# Antibody Fv design against a Verticillium secreted protein

Target, a secreted protein from Verticillium (possibly a single domain): MHVPTQLAVSLLAGLATADFYLWSGSCSTSSGLKFPLSVASNSGPCSGTVWKGDWGSNIMNTTDPCNKNAEYWYKRTGSGTYDLFRDLAGTRKVGNCKDGGRVVQTCGLTPIVCSMGRIGHCKTPTCNMKN

Starting Fv, with each chain numbered sequentially: VH: QVQLQQSGPGLVKPSGTLSLTCAVSGASISIGYYWSWVRQSPGRGLEWIGGIYSSGRTYYSPSLKSRVTMSVDQPKNQFSLHLTSVTAADTAVYYCARENSRLDYWGQGTLVTVSS VL: DIQLTQSPSSLSVSVGDRVTITCRASQALFGNIAWYQQKPGKAPKLLLYAADTLQSGVPSRFSGSGSGTDFTLTISSLQPEDFATYYCQHGLPLSFFGGGTKVEIK

Here is the predicted structure of the unmutated complex.
Amino acid sequence: MHVPTQLAVSLLAGLATADFYLWSGSCSTSSGLKFPLSVASNSGPCSGTVWKGDWGSNIMNTTDPCNKNAEYWYKRTGSGTYDLFRDLAGTRKVGNCKDGGRVVQTCGLTPIVCSMGRIGHCKTPTCNMKN
Amino acid sequence: QVQLQQSGPGLVKPSGTLSLTCAVSGASISIGYYWSWVRQSPGRGLEWIGGIYSSGRTYYSPSLKSRVTMSVDQPKNQFSLHLTSVTAADTAVYYCARENSRLDYWGQGTLVTVSS
Amino acid sequence: DIQLTQSPSSLSVSVGDRVTITCRASQALFGNIAWYQQKPGKAPKLLLYAADTLQSGVPSRFSGSGSGTDFTLTISSLQPEDFATYYCQHGLPLSFFGGGTKVEIK
């Protein structure tokens, strides 16, 4: 049963939590140029916020996939694990990301083909799961 | 608020090396963005030169690749462009920018003139 | 390499007009187009990315659409501060810019 997005969750209900996933891709052009691609998305790896970088950095920043007017700062805590913050200084922790499983998906964006691996499963009360 | 402040000489002799530096404030250069350079010459519009990640990984424009080097100075929170063997065709306004497949913050621009 | 062809190269328009600028790619791009505004003597400013996503702080009169090879930037009701040159850009894996569209006062 899907609990509706909590329009009034702030009234008396507890914090709403939402999921999104981190994807790390290995991409090739038709000319053989290889490059990494990083995606944070609540709707799969072939759509969503697309980045050139990779999730191996100790500190990362993306647009919030649930709210494009907001950002997350990711501080790496281990292999494929991160703490989520609203600020670079790391004073406002709002969630975390853990093992994304062994999900792989191919994205074809002619002339680019990417093999996208799900590396993180992120949970935060600030990511709204509407619809 | 992220700000990018450029520095470097505005005059370079032919066959010399163009060198520019971009200082980043309001964000750490070690975050998961590429740090890029773009130039703009009269009548040619905007031309992307390349970008560098804090780990040292680079992507360069194919037309400039043989003459371009970029570097990151993490302690100073800066990144730099070097373009060798310059000619009059390299005269342009040079911009640094923060990049993640789009360029969301830009430096103020530096006019570099290649002249004897 | 990706070639981006903008049209028109210039426009003469009045305040309040609806403005449409197109960007045509030599290959399909699937939502990787960004749009920039540039005023004389200043750096470009990001307006839209991912073809239709408005950058924070950009007025809602700006919108984008398109997919595949054909993309548009629309200004629903031109304001005095919108006279500028507009560029499209594709940034995967390398970046390429369109030739620009100058929007001038009639």

All structures and outcomes here were predicted by computation, and none was measured.

Step 1. The heavy chain received Y to R at position 53 (CDR-H2) and N to I at position 100 (CDR-H3). Y53 had hydrogen-bonded to target S57 and the D54 backbone, while N100 lay against target W51. Predicted binding was greatly reduced, so the starting Fv remained the working design. The variant could not be placed reliably on the target, leaving no contacts to explain the loss.

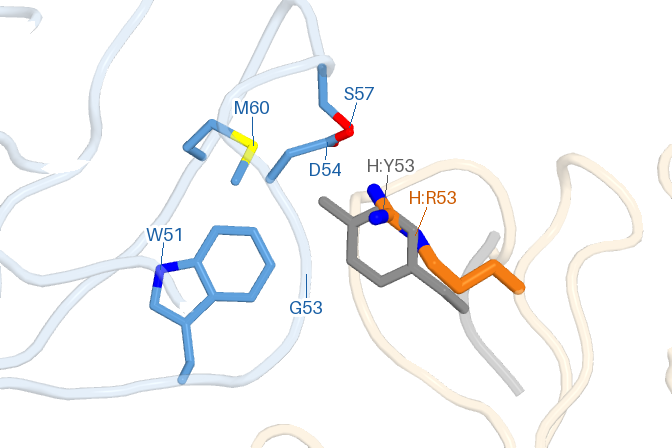
Heavy Y to R at position 53 near target W51, D54 and S57, with the old side chain gray, the new one orange and target residues blue. Here and below, any dashes link polar atoms that lie close in one sampled model; the discussion ignores those that don't recur across predictions.

Step 2. Heavy Y33, bonded to target N61, became F. Light CDR-L1 received Q to F at position 27, which touched target P111, and F to T at position 30, which touched L109. The set was expected to enhance affinity greatly and became the working design. Heavy F33 met target W73, light F27 covered target P111 and I112, and light T30 settled against target L37 and V50. Better burial of nonpolar surface may have outweighed the lost hydrogen bond, though no edit was tested alone.

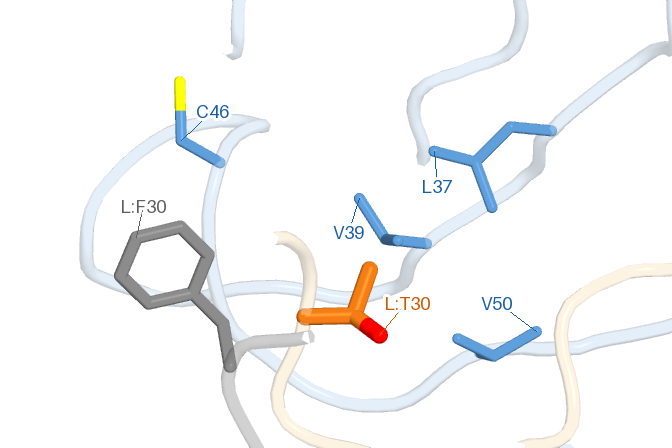
Light F to T at position 30 near target L37 and V50, with the old binder overlaid on the new pose.

Step 3. The light chain received T to V at position 30, beside target L37 and V50, and Y to S at framework position 49, which bonded to the target K68 backbone. The pair came out far behind in the prediction and was dropped. V30 exchanged target V50 for L109, and S49 made no lasting contact. Serine was probably too short to reach, but removing the threonine hydroxyl may also have mattered.

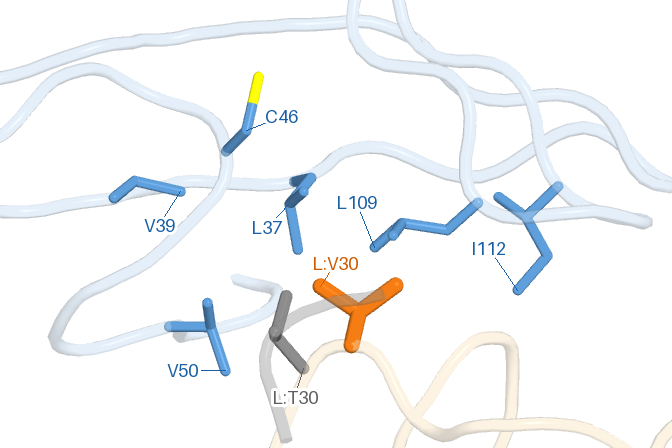
Light T to V at position 30, with target L37, V50 and L109.

Step 4. The heavy edits were I to G at position 31, Y to S at position 34 and R to S at position 57. I31 had touched target W73 and L88, Y34 had touched K52, and R57 formed a salt bridge with D54. These were predicted to be highly damaging and were discarded. G31 and S57 only grazed the target, and S34 had no stable partner. Losing both a hydrophobic contact and a charge pair was the likely cost.

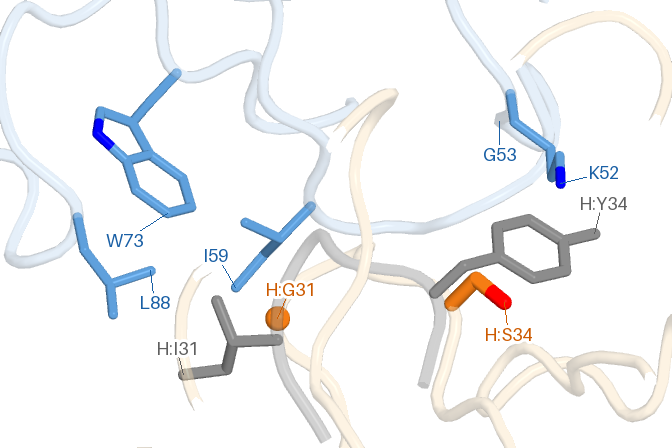
Heavy I to G at position 31 and Y to S at position 34, with target K52, W73 and L88.

Step 5. This step combined heavy G to T at position 32, heavy Y to F at position 59 and light N to L at position 32. The glycine had skimmed target K52, N61 and W73, the tyrosine touched P36, and the asparagine touched V50. Predicted binding fell sharply, and the edits were set aside. Heavy T32 bonded to the target I59 backbone, and the other two kept their partners. Peripheral contacts with target L33, L37 and I112 were lost, but the contacts did not clearly explain the drop.

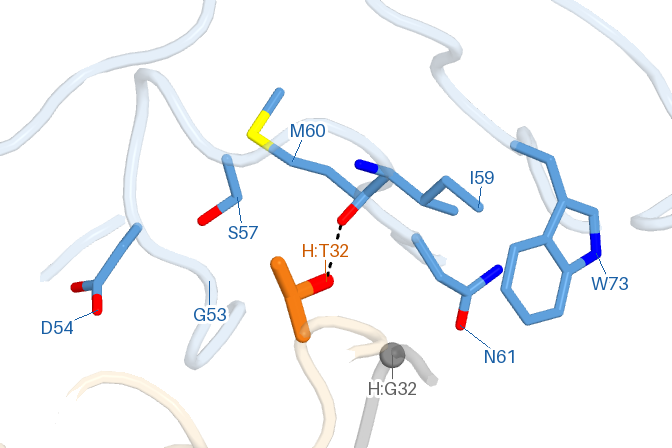
Heavy G to T at position 32, with target S57, I59 and M60.

Step 6. Heavy CDR-H1 received G to S at position 32, which had little contact, and Y to S at position 34, which rested on target K52. The pair was expected to help and entered the working design. S32 hydrogen-bonded to target S57 and the backbones of D54 and I59, and touched M60. S34 still reached target K52, while heavy N100 gained a bond to the target N61 backbone. A small hydroxyl side chain plausibly suited this polar pocket, although the two edits shared the credit.

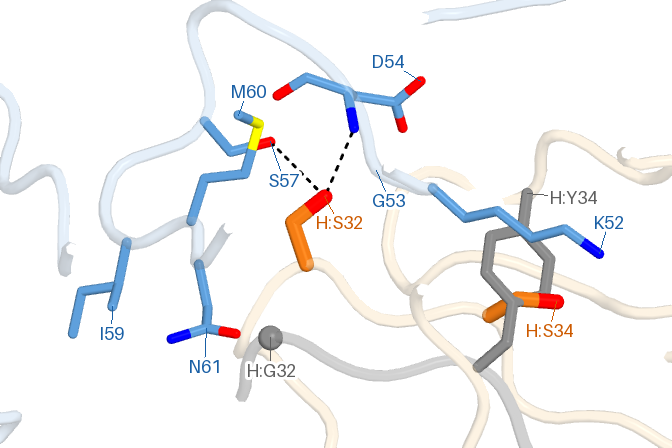
Heavy G to S at positions 32 and Y to S at position 34, with target K52, D54, S57 and I59.

Step 7. The heavy chain received S to K at position 32, Y to Q at position 53 and Y to M at position 59. S32 had bonded to target D54, S57 and I59, Y53 lay over K52 and G53, and Y59 engaged K34 through P36. Together they were expected to reduce affinity greatly and were rejected. K32 lost the serine's hydrogen bonds, Q53 bonded to the target K52 backbone, and M59 kept only P36. The long lysine probably could not fit as serine had, and two aromatic faces were gone too.

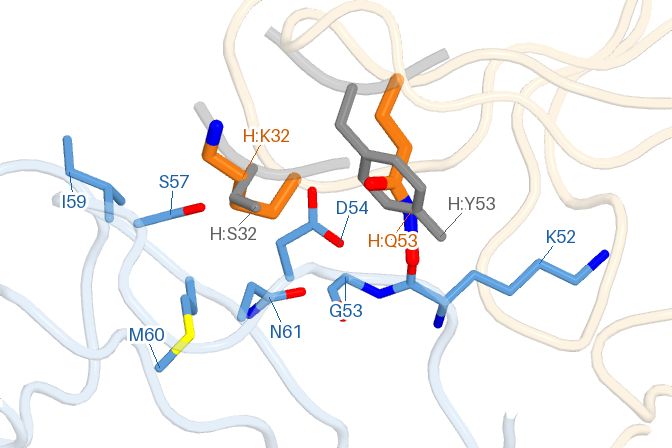
Heavy S to K at position 32 and Y to Q at position 53, with target K52, D54 and S57.

Step 8. Light CDR-L3 received L to Y at position 92, which touched target F35, and P to V at position 93, which touched P36, L37 and K52. The variant came out behind in the prediction and was not kept. Y92 extended to target L37 and V50, V93 lost L37, and both retained backbone bonds to K52. Light I2 and L29 lost their own contacts, suggesting that the added bulk displaced neighbors.

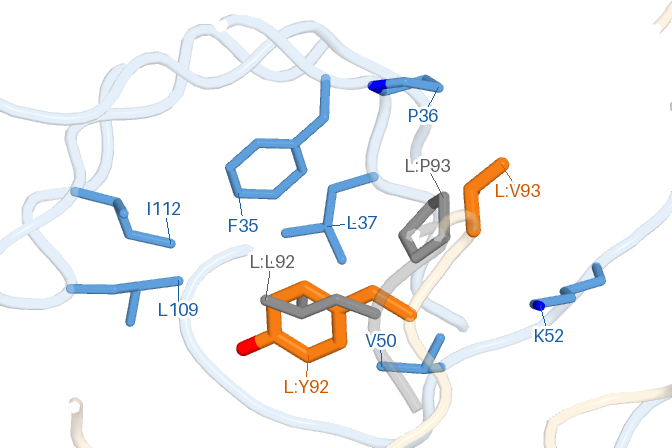
Light L to Y at position 92 and P to V at position 93, with target F35, P36, L37 and V50.

Step 9. The edits were heavy S to R at position 101, next to target V50, and light Y to K at position 49, bonded to the target K68 backbone. They were expected to hurt considerably, and the working design stood. R101 bonded to target N61 and T63 and paired with E71, but K49 found no consistent partner. Heavy CDR-H1 lost contacts with target K52, S57 and I59. The arginine may have shifted the interface, and the lysine may have been repelled by target K68.

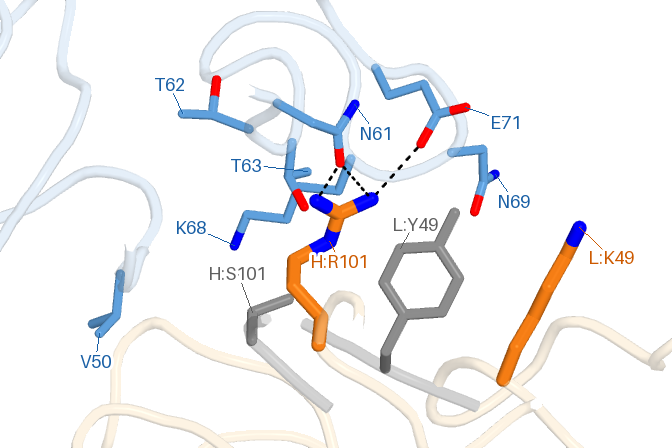
Heavy S to R at position 101 and light Y to K at position 49, with target N61, T63, K68 and E71.

Step 10. The light chain received F to Q at position 27, T to N at position 53 and L to P at position 94. F27 had covered target P111 and I112, T53 touched K68 and N69, and L94 touched L33 and F35. Predicted binding was much reduced, so none was retained. The pose moved: Q27 only brushed the target, N53 bonded to the target K68 backbone, and P94 met target T29. Uncovering the hydrophobic patch at target I112 probably contributed.

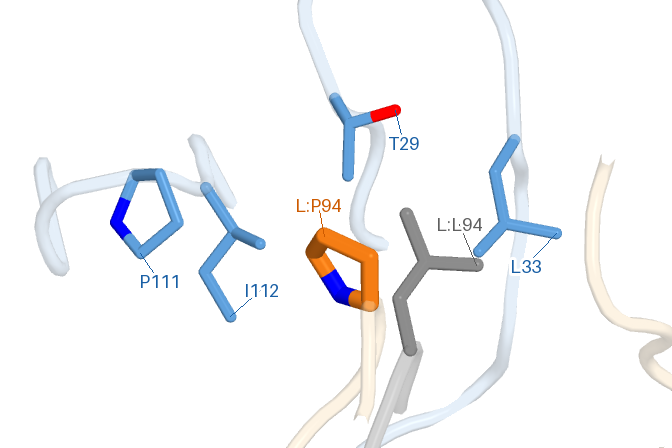
Light L to P at position 94 near target T29 and L33, with the old binder overlaid on the new pose.

Step 11. The heavy edits were R to K at position 57 and N to Y at position 100. R57 had bonded to target G53 and D54, and N100 to K52 and N61. The combination was predicted to be very damaging and was dropped. K57 touched target D54 without a salt bridge, and Y100 bonded to the target T62 and T63 backbones instead. Keeping the charge apparently did not replace arginine's geometry, and the larger ring may have disturbed nearby heavy S32 and S34, which both lost contacts.

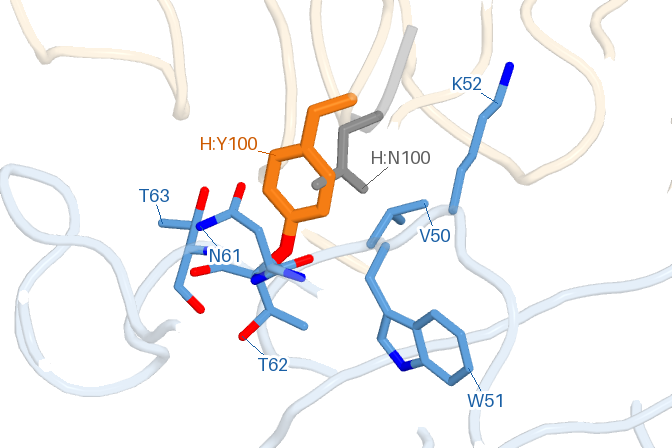
Heavy N to Y at position 100, with target W51, N61, T62 and T63.

Step 12. Heavy R to P at position 57, the partner of target D54, was paired with light L to Q at position 92, which lay against target F35. The prediction put this variant far behind, and it was discarded. No trustworthy complex emerged. Proline could not form the salt bridge and glutamine was a polar match for a nonpolar site, but either explanation remained conjecture.

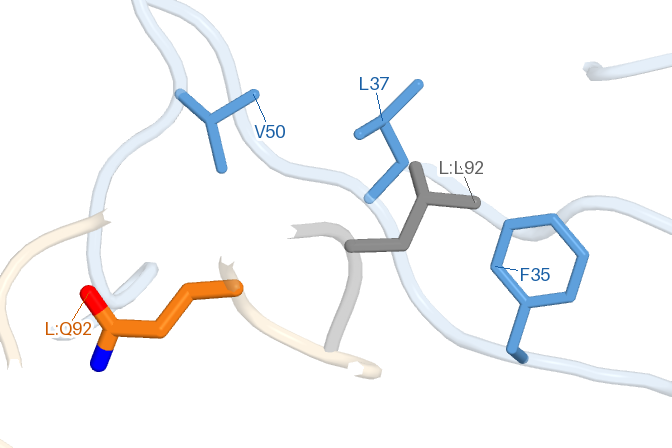
Light L to Q at position 92, with target F35, L37 and V50.

Step 13. The edits were heavy S to W at position 101, beside target V50, and light P to A at position 93, against target P36, L37 and K52. A large reduction in affinity was expected, and neither was kept. W101 bonded to the target V50 backbone, and A93 touched target F35 and P36. Heavy F33, S34 and R102 all lost contacts, so tryptophan, like arginine before it, may have been too large here.

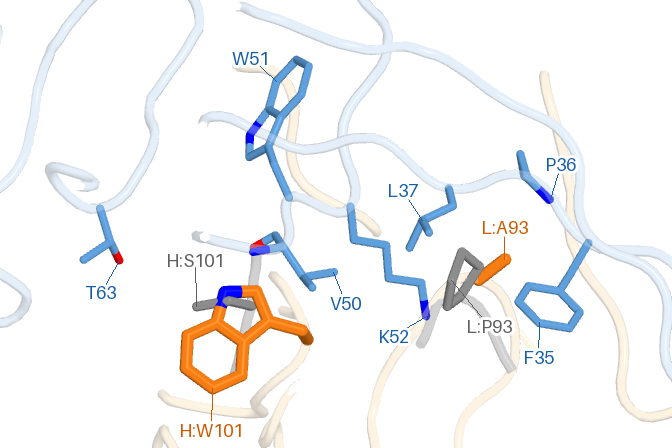
Light P to A at position 93 and heavy S to W at position 101, with target F35, P36 and V50.

Step 14. The heavy chain received F to H at position 33, which lay against target N61 and W73, and S to M at position 55, which hydrogen-bonded to target D54. Predicted binding was reduced, and the working design was left alone. Both new side chains made only faint contact, and heavy S32 lost its bonds to target D54 and S57. The weakened polar network around target D54 was a plausible cause.

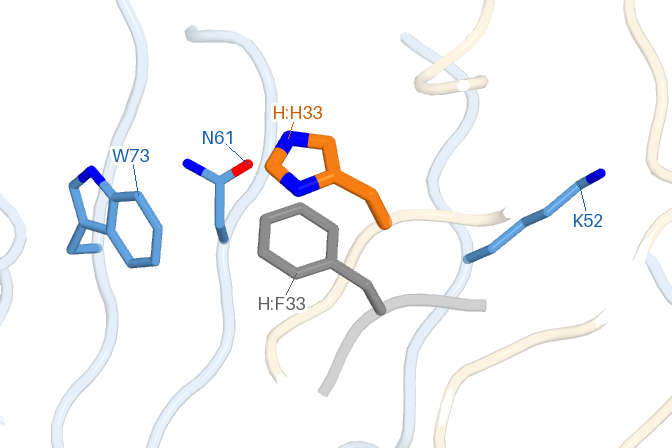
Heavy F to H at position 33, with target K52, N61 and W73.

Step 15. The light edits were N to F at position 32, which touched target V50, and S to Q at position 95, which bonded to target K52. They were expected to hurt badly and were rejected. F32 still touched only target V50, Q95 lost the hydrogen bond, and light L29, T30 and Y49 lost contacts. The larger side chains may have pushed the light chain away.

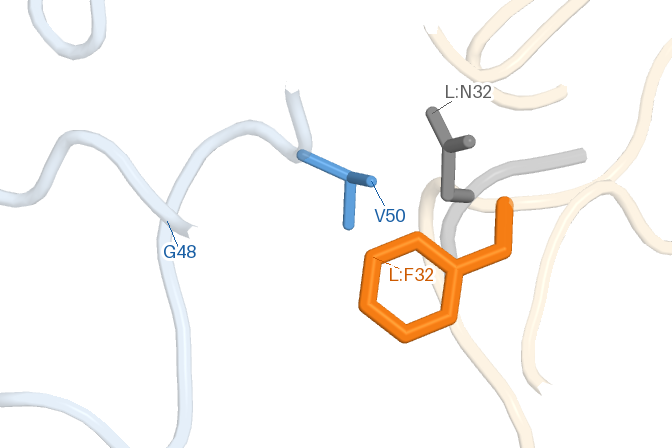
Light N to F at position 32, with target G48 and V50.

Step 16. The light chain received L to M at position 92, against target F35, and P to G at position 93, against target P36, L37 and K52. The pair was predicted to be advantageous and joined the working design. M92 reached both target F35 and L37 and kept its backbone bond to K52, while G93 formed a main-chain hydrogen bond with target P36. Glycine offers an amide hydrogen that proline lacks. Valine and alanine had not made this bond, so flexibility or the neighboring methionine probably mattered too.

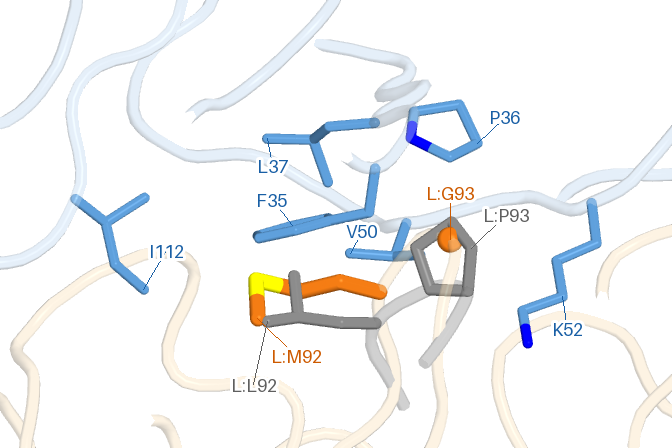
Light L to M at position 92 and P to G at position 93, with target F35, P36, L37 and K52.

Step 17. This step combined heavy F to N at position 33, light Y to H at position 49 and light L to P at position 94. The old residues had engaged target N61 and W73, the K68 backbone, and F35, respectively. Predicted binding was essentially unchanged, and the edits were not adopted. N33 and H49 made only glancing contact, while P94 kept target F35. New contacts, including a salt bridge from heavy R102 to target E71, may have offset the losses.

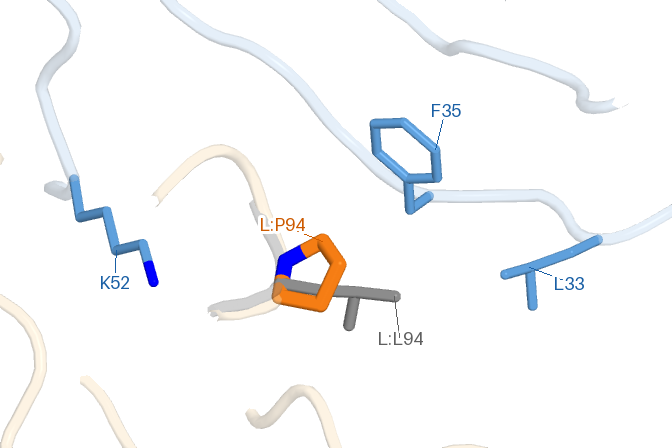
Light L to P at position 94, with target L33, F35 and K52.

The best design came from step 16, carried the edits of steps 2, 6 and 16, and was predicted to bind far better than the start: VH: QVQLQQSGPGLVKPSGTLSLTCAVSGASISISFSWSWVRQSPGRGLEWIGGIYSSGRTYYSPSLKSRVTMSVDQPKNQFSLHLTSVTAADTAVYYCARENSRLDYWGQGTLVTVSS VL: DIQLTQSPSSLSVSVGDRVTITCRASFALTGNIAWYQQKPGKAPKLLLYAADTLQSGVPSRFSGSGSGTDFTLTISSLQPEDFATYYCQHGMGLSFFGGGTKVEIK

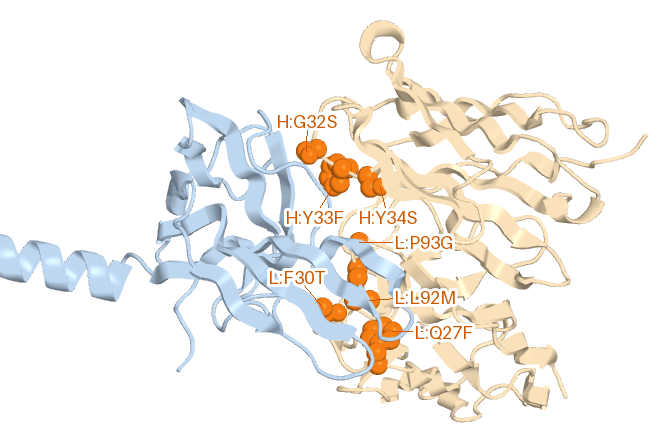
The final complex, with the target pale blue, the binder pale orange and side chains that differ from the start as orange spheres.

The predictions favored a polar center with nonpolar flanks. Target K52 was held by a salt bridge from heavy E99 and by bonds from heavy N100 and light M92 to its backbone region. Around target D54 and S57, the preferred residues were serines at heavy 32 and 55, tyrosine at heavy 53 and arginine at heavy 57. On the flanks, heavy I31 covered target I59 and L88, and light F27 covered target P111 and I112. The target strand from F35 to L37 suited a flexible hydrophobic residue at light 92 beside glycine at 93, with threonine at light 30 nearby.

Variants fared poorly in the predictions when they replaced heavy R57, put bulky residues at heavy 32, 100 or 101 or light 32, or removed the ring at light 27. Heavy 33 and light 49 and 94 tolerated change in one combination. Since edits always came in groups, these preferences were inferences, but new contacts generally did not pay when established ones were lost around them.